# A nanobody against the helical face of an HPt domain

A phenylalanine ring, set among aliphatic side chains and bordered by acidic ones, marks this site on an HPt domain-containing protein from *Leeuwenhoekiella aequorea*. The binder is a nanobody, numbered sequentially along its chain. All structures and binding effects described here come from computation rather than measurement.

Target sequence: MITEIPDLNKIKHIAADSKDFEYELIAILKEELPLEINQYYLHLKTQDFIKCAADVHKLKHKISILNMHMSYEFAIIYEDELKLGDNKSSLHFDKILNAMSTFISKI

Starting nanobody: EVQLVESGGGLVQPGGSLRLSCAASGYTESIRIIGWYRQAPGKGREFVAAIRGKGSTVYADSVKGRFTISRDNSKNTVYLQMNSLRAEDTAVYYCAAISWGDYFVIYWGQGTQVTVSS

Here is the predicted structure of the unmutated complex.
């Protein structure tokens, strides 16, 4: 199964041909994404699924910025699953986070 | 919802200065960047300057050294000081707030006209 591939199309549209602005938007992602992922896994380790749901809520903003439409829809469902005390879909979310992290490291 | 109100536009001679203001109100917690774009008649939207909540700034090459963006954190207000204005700076200037809310969304102000003419 092919994991959804992140891209910079939304970021480039906002940057309106300014490479410096594009770089600044990317810098924000590079600063924030690792911290938000770490927080999610900390709460997941202690099985605090309500806090995990709040973490997923923040992470879906980064999913949206990277133009990952299908992953965004999944994150909405996963957030609701966590609010109900279940994390059966966590392995799929792990793949989404890994795709984002790998992409951010290459750019 | 976020609302943006621009002010400070006007008519100025080449070499002159203007200071634009953009006041943001509403639900602003998801806003990461506030900035300025401009659109001259018959042209597409052009990036001008932006500032992050942490204070870092970015400028289009065409305005570096002449324009300064700043932020009043207590008022959620961003300013654009425009010095050494040129005829090519004539445009409608739009404030923009870039949000990471439920969707990646840009909020736009109504625009303020800047005209640089002798």
């Amino acid at each position: 199964m092919i994991t959804e591939i992140p891209d910079l199309n939304k970021i480039k549209h906002i940057a309106a041909d300014s490479k410096d602005f594009e770089y600044e938007l990317i810098a924000i992602l590079k600063e924030e994404l690792p911290l938000e992922i770490n927080q999610y896994y900390l709460h997941l380790k202690t099985q605090d699924f309500i806090k995990c749901a709040a973490d997923v809520h923040k992470l879906k903003h980064k999913i949206s910025i990277l133009n990952m439409h299908m992953s965004y829809e999944f994150a909405i469902i996963y957030e609701d699953e966590l609010k109900l005390g279940d994390n059966k879909s966590s392995l799929h979310f792990d793949k989404i986070l890994n795709a984002m992290s790998t992409f951010i490291s290459k750019i | 919802e976020v609302q943006l109100v621009e002010s400070g536009g006007g008519l100025v001679q080449p070499g002159g200065s203007l200071r634009l203001s953009c006041a943001a109100s509403g639900y602003t917690e998801s806003i990461r960047i506030i900035g300025w774009y401009r659109q001259a008649p018959g042209k597409g939207r052009e990036f001008v300057a932006a500032i992050r909540g942490k204070g870092s700034t970015v400028y289009a090459d065409s305005v570096k050294g002449r324009f300064t963006i700043s932020r009043d954190n207590s008022k959620n207000t961003v300013y654009l000081q425009m010095n050494s204005l040129r005829a090519e700076d004539t445009a409608v200037y739009y404030c923009a707030a870039i949000s990471w809310g439920d969707y990646f969304v840009i909020y736009w102000g109504q625009g303020t006209q800047v005209t640089v003419s002798s």

The ring is the target's Phe21, surrounded at the outset by the nanobody's Ile33, Phe47, Ala50, Val58 and Ile98. The CDR2 loop faces target Glu24 and Glu31, while CDR3 covers target Ile14, Ile28 and Ile65. Each design mutates the reference, meaning the best nanobody so far, and is compared with it.

## 1. Arg52→Gly, Lys54→Ser and Tyr103→Phe

With these mutations, two in CDR2 and one in CDR3, predicted binding is weaker. Arg52 lies against target Ile28 and forms salt bridges with Glu24 and Glu31, and Lys54 also pairs with Glu31. Glycine and serine keep none of this, while Phe103 only grazes target Ser64 and Tyr72. The stripped CDR2 is the likely cause, although the mutations are not separated. The starting nanobody remains the reference.

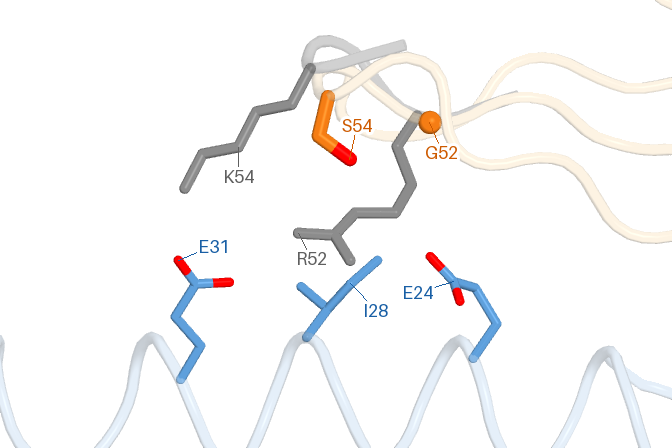
Arg52→Gly and Lys54→Ser beside target Glu24, Ile28 and Glu31, with old side chains gray, new ones orange and target residues blue. Dashes in these pictures mark polar contacts in a single prediction; the text counts only contacts that most of the models share.

## 2. Trp100→Phe

This CDR3 mutation is predicted to improve binding. Tryptophan touches target Ile28 and Ile65; phenylalanine keeps both and adds Leu25, suggesting that the smaller ring settles better among these aliphatic side chains. Elsewhere, the binder's Phe104 gains target Ile11, and its Val58 loses Glu24. Phe100 is carried forward.

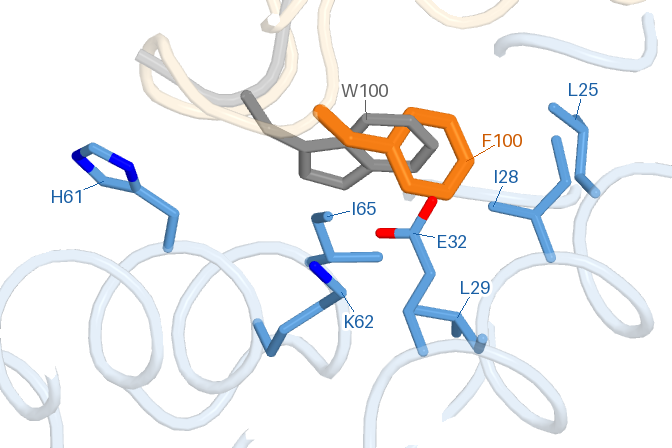
Trp100→Phe with target Leu25, Ile28, Ile65 and their neighbors.

## 3. Arg52→Tyr, Phe100→Leu and Gly101→Thr

The calculation strongly disfavors this combination. Tyr52 hydrogen-bonds to target Glu24 and still meets Ile28, but its salt bridges are gone, as is the one from Lys54. In CDR3, Leu100 loses target Leu25 and Ile28 and merely brushes His61 and Ile65. Thr101 rests against His61, replacing glycine's backbone hydrogen bond. Charge pairing and hydrophobic contact erode together, so no single mutation can be blamed.

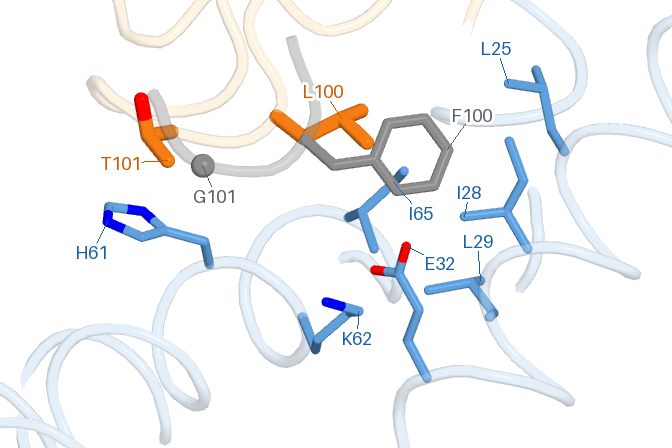
Phe100→Leu and Gly101→Thr near target Leu25, Ile28, His61 and Ile65.

## 4. Val58→Phe

Predicted binding is much weaker, and the complex no longer has a reliably modelled arrangement. Val58, in CDR2, sits against target Asp20 and Phe21. A bulky ring probably cannot fit where the two surfaces already meet closely.

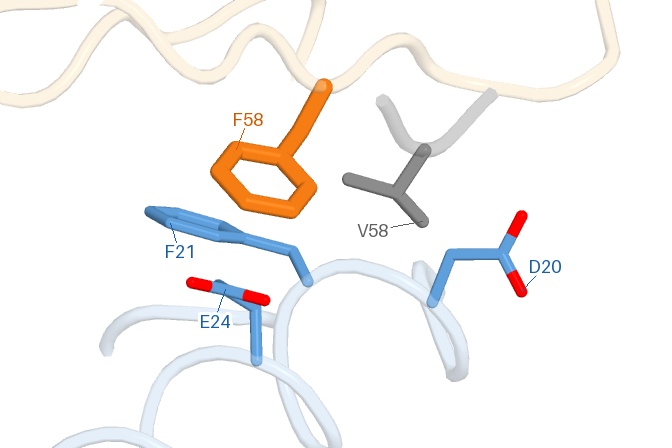
Val58→Phe beside target Asp20, Phe21 and Glu24.

## 5. Ile33→Val

Shortening this CDR1 side chain is expected to enhance affinity. Isoleucine reaches target Phe21, Leu25 and Ile28, whereas valine touches only Phe21. Lost contacts do not explain a gain, though removing a methyl group may ease crowding near the binder's Phe100, which also covers Leu25 and Ile28. Val33 joins Phe100 in the reference.

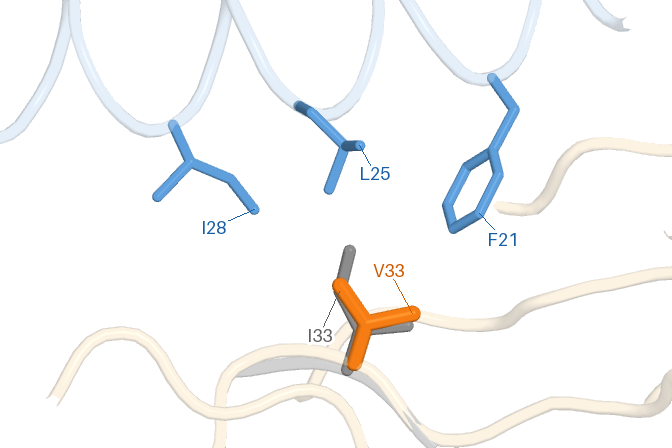
Ile33→Val with target Phe21, Leu25 and Ile28.

## 6. Arg52→Tyr

Made alone, this CDR2 mutation is predicted to impair binding severely. The model cannot place the nanobody with confidence. Tyrosine lacks the positive charge that pairs arginine with target Glu24 and Glu31, and its rigid, hydroxyl-tipped ring apparently offers no adequate substitute in this setting.

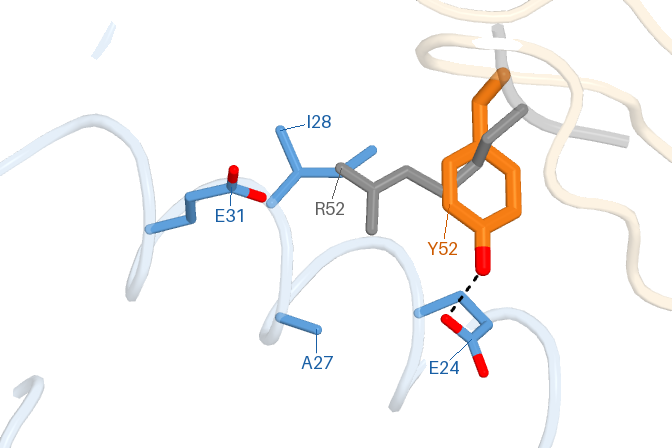
Arg52→Tyr near target Glu24, Ala27, Ile28 and Glu31.

## 7. Asp102→Gly

This CDR3 mutation is disfavored by the calculation. Asp102 leans on target His61 and hydrogen-bonds to it, with backbone bonding also involved. Glycine gives up that attachment and makes only glancing contact with target Ser64 and Tyr72. The binder's Phe104 also loses target Lys10 and Ile11, despite new contacts from Phe100 and Val105. Aspartate may therefore help hold the loop in position.

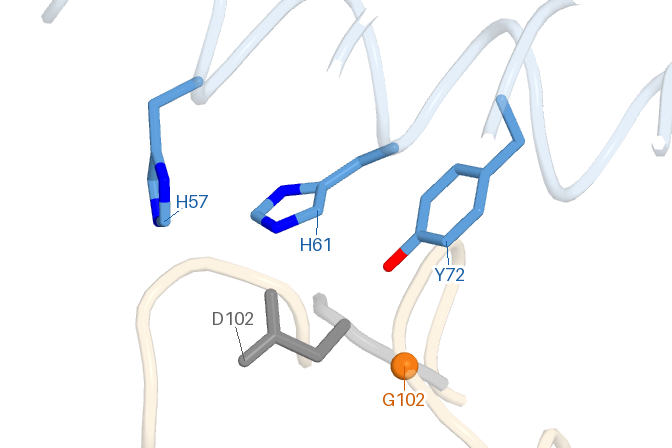
Asp102→Gly near target His57, His61 and Tyr72.

## 8. Val58→Ile, Phe100→Val and Phe104→Met

Together, these mutations are expected to reduce affinity sharply. No dependable pose emerges. In the reference, Phe100 covers target Leu25, Ile28, Leu29 and Ile65, while Phe104 spans Lys10, Ile11, Ile14 and Ile65. Both CDR3 rings disappear just as position 58 grows beside target Phe21, and any of these changes could contribute.

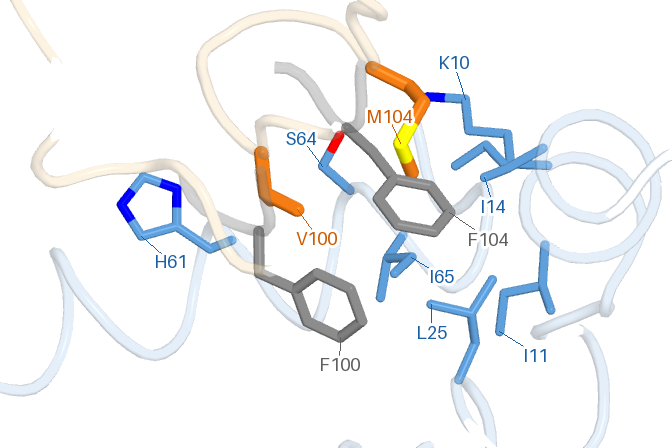
Phe104→Met and Phe100→Val among target residues including Ile11, Ile14, Leu25 and Ile65.

## 9. Phe100→Trp, Phe104→Ile and Ile106→Val

Predicted binding is weaker with this CDR3 set. Trp100 gains contact with target Lys62 and a backbone hydrogen bond to His61, but misses Leu25, as it did originally. Ile104 retains target Ile14 and Ile65 while losing Lys10 and Ile11, and Val106 scarcely reaches Ile14. The added polar contacts seem not to repay the thinner hydrophobic coverage. The reference stays as it is.

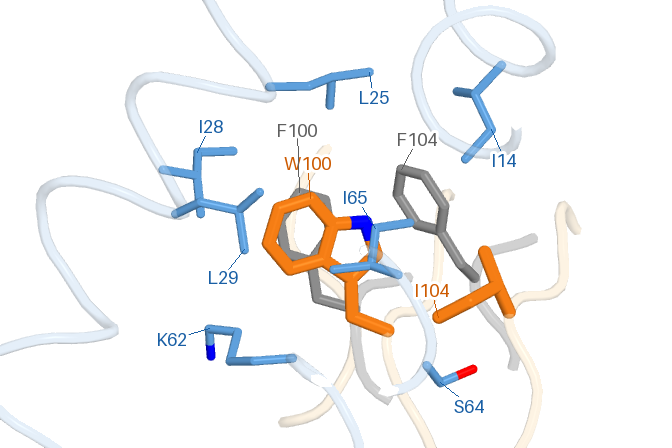
Phe100→Trp and Phe104→Ile near target Ile14, Leu25, Ile28, Lys62 and Ile65.

## 10. Arg52→His

The calculation heavily disfavors histidine at this CDR2 position, and leaves the binding geometry uncertain. Histidine is shorter than arginine, polar and mostly uncharged at neutral pH. It probably neither bridges target Glu24 and Glu31 nor provides a good hydrophobic cover for Ile28.

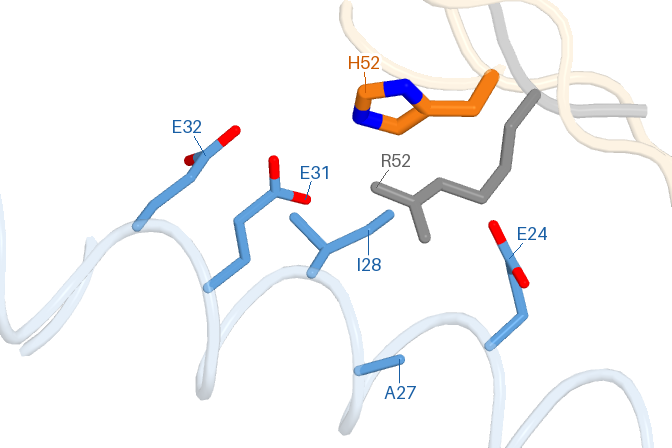
Arg52→His with target Glu24, Ile28, Glu31 and adjacent residues.

## 11. Arg52→Phe, Ser56→Ile and Gly101→Val

Predicted binding is stronger with these three mutations. Phe52 gives up arginine's salt bridges but lies against target Phe21 and Leu25 as well as Glu24 and Ile28. Nearby in CDR2, Ile56 exchanges serine's hydrogen bond to Glu24 for nonpolar contact with that residue. In CDR3, Val101 rests on target His61, which glycine hardly reaches.

The binder's Asp102 also gains a hydrogen bond to target Tyr72, and Tyr103 gains contact with Lys10 and a backbone hydrogen bond to Ser64. A potentially repulsive approach between binder Asp61 and target Asp20 disappears.

A continuous hydrophobic patch can apparently replace the charge pairs at position 52. Unlike tyrosine and histidine, phenylalanine brings no polar group into that patch, but it also arrives with two companions, so it cannot take the credit alone. All three mutations enter the reference.

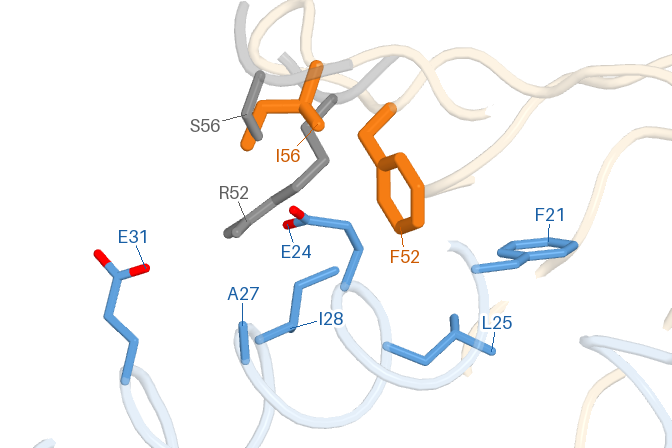
Arg52→Phe and Ser56→Ile beside target Phe21, Glu24, Leu25, Ile28 and Glu31.

## 12. Ala50→Arg, Lys54→Ser and Phe104→Trp

This set is predicted to impair binding greatly. The nanobody finds no well-defined position, so the explanation rests on the reference. Arg50 puts a long, charged side chain where alanine meets target Phe21, Ser54 cannot form the salt bridge to Glu31, and Trp104 enlarges a ring already fitted against target Ile11, Ile14 and Ile65. Each is a plausible liability.

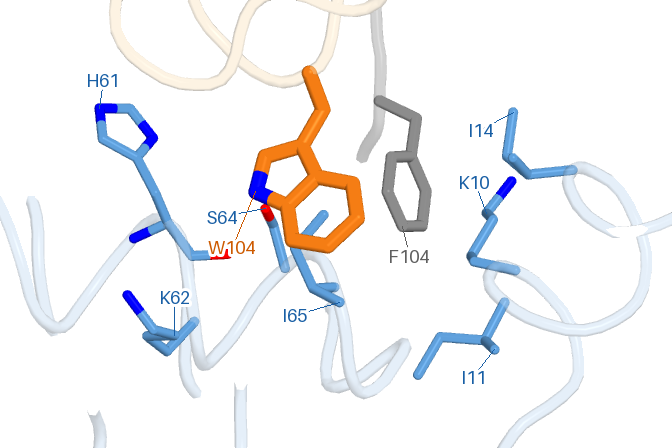
Phe104→Trp near target Lys10, Ile11, Ile14 and Ile65, with the variant laid onto the earlier design's pose.

## 13. Asp102→Gln

A large reduction in affinity is expected from this CDR3 mutation. Aspartate makes a backbone hydrogen bond to target His61 and a further hydrogen bond to Tyr72. With glutamine, the bonds to His61, Ser64 and Tyr72 all involve backbone. Neighboring Tyr103 loses its hold on target Ser64 and its packing against Lys10, hydrogen-bonding to Lys10 and Glu73 instead. The longer, neutral side chain may unsettle the loop, and the new hydrogen bonds bring no net predicted benefit.

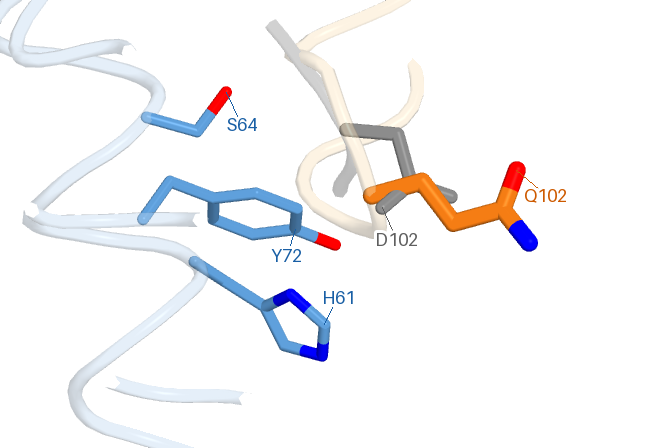
Asp102→Gln with target His61, Ser64 and Tyr72.

## 14. Val58→Ile

This CDR2 mutation leaves predicted binding far weaker. Isoleucine meets the same target residues as valine, Asp20 and Phe21, so the local contacts do not explain the size of the effect. Farther away, binder Asp102 loses its bond to target Tyr72 and Tyr103 loses Lys10. Together with design 4, this suggests that extra bulk here, even one methyl group, disturbs how the nanobody sits.

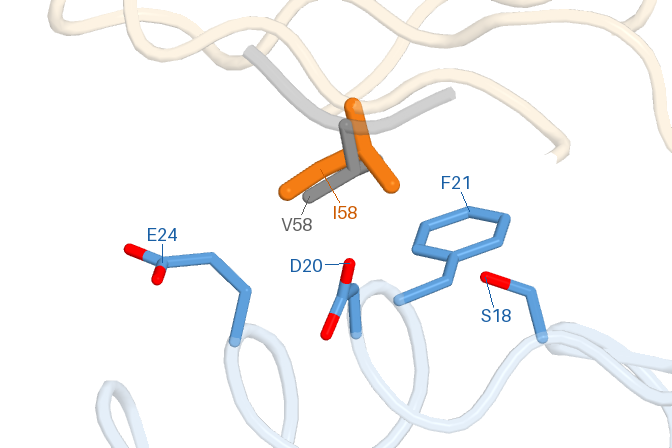
Val58→Ile beside target Ser18, Asp20, Phe21 and Glu24.

## 15. Tyr103→His

Histidine at this CDR3 position is predicted to impair binding. Tyrosine contacts target Lys10, Ser64, His69 and Tyr72, with a hydrogen bond to His69 and a backbone one to Ser64. Histidine retains only Tyr72, and binder Asp102 trades its Tyr72 bond for one to Ser64. The smaller ring seems unable to span this mixed polar and aromatic surface.

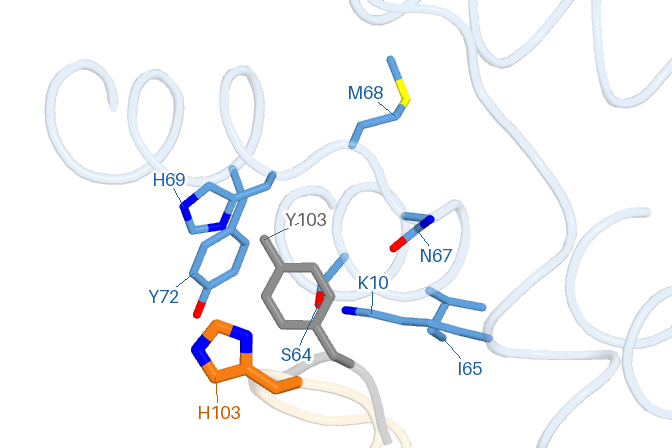
Tyr103→His among target residues including Lys10, Ser64, His69 and Tyr72.

## 16. Phe104→Ile

The calculation strongly disfavors this CDR3 mutation. Phenylalanine spans target Lys10, Ile11, Ile14 and Ile65, whereas isoleucine makes no lasting contact. Binder residues Val101, Asp102 and Tyr103 also lose interactions with target His61, Tyr72 and Ser64, respectively. Isoleucine keeps partial contact in design 9, but in neither setting matches the ring's reach, suggesting that Phe104 anchors the loop.

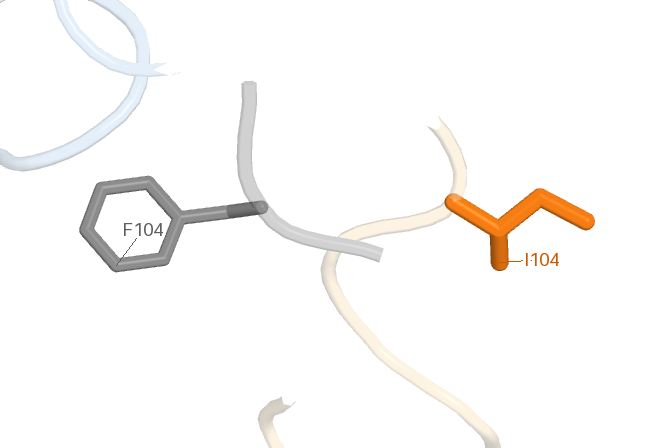
Phe104→Ile, with the old binder laid onto the new pose and no target residue close enough to be drawn.

## The resulting nanobody

Design 11 is the best overall, combining Ile33→Val, Arg52→Phe, Ser56→Ile, Trp100→Phe and Gly101→Val. Its interface is confidently modelled, and its predicted binding is much stronger than that of the starting nanobody.

Final sequence: EVQLVESGGGLVQPGGSLRLSCAASGYTESIRVIGWYRQAPGKGREFVAAIFGKGITVYADSVKGRFTISRDNSKNTVYLQMNSLRAEDTAVYYCAAISFVDYFVIYWGQGTQVTVSS

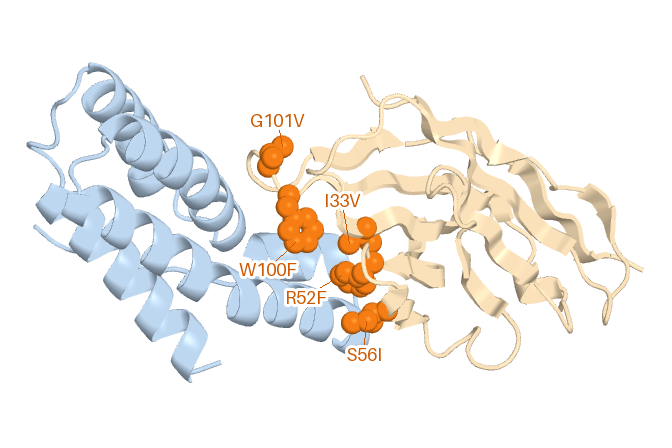
The final complex, with the target pale blue, the binder pale orange and side chains that differ from the start shown as orange spheres.

## What this target asks of a binder

The predictions favor a closely fitted hydrophobic core. Around target Phe21, they favor compact binder residues, valine at 33 and 58, alongside the retained Phe47 and Ala50. Phe100 covers target Leu25 and Ile28, while Phe104 covers Ile11, Ile14 and Ile65. At position 52, arginine offers salt bridges, but phenylalanine is preferred when accompanied by Ile56 and Val101.

At the rim, the calculations favor Asp102 and Tyr103 facing target His61, Ser64, His69 and Tyr72. The final model also keeps salt bridges from binder Arg32, Lys54 and Lys64 to target Glu32, Glu31 and Asp20, respectively, although none is tested in isolation.

The predictions argue against enlarging position 58, placing tyrosine or histidine at 52, returning to tryptophan at 100, replacing the ring at 104 with isoleucine, and disturbing the Asp102–Tyr103 pair. Across this surface, they reward a side chain's fit more consistently than its size or its capacity for hydrogen bonds.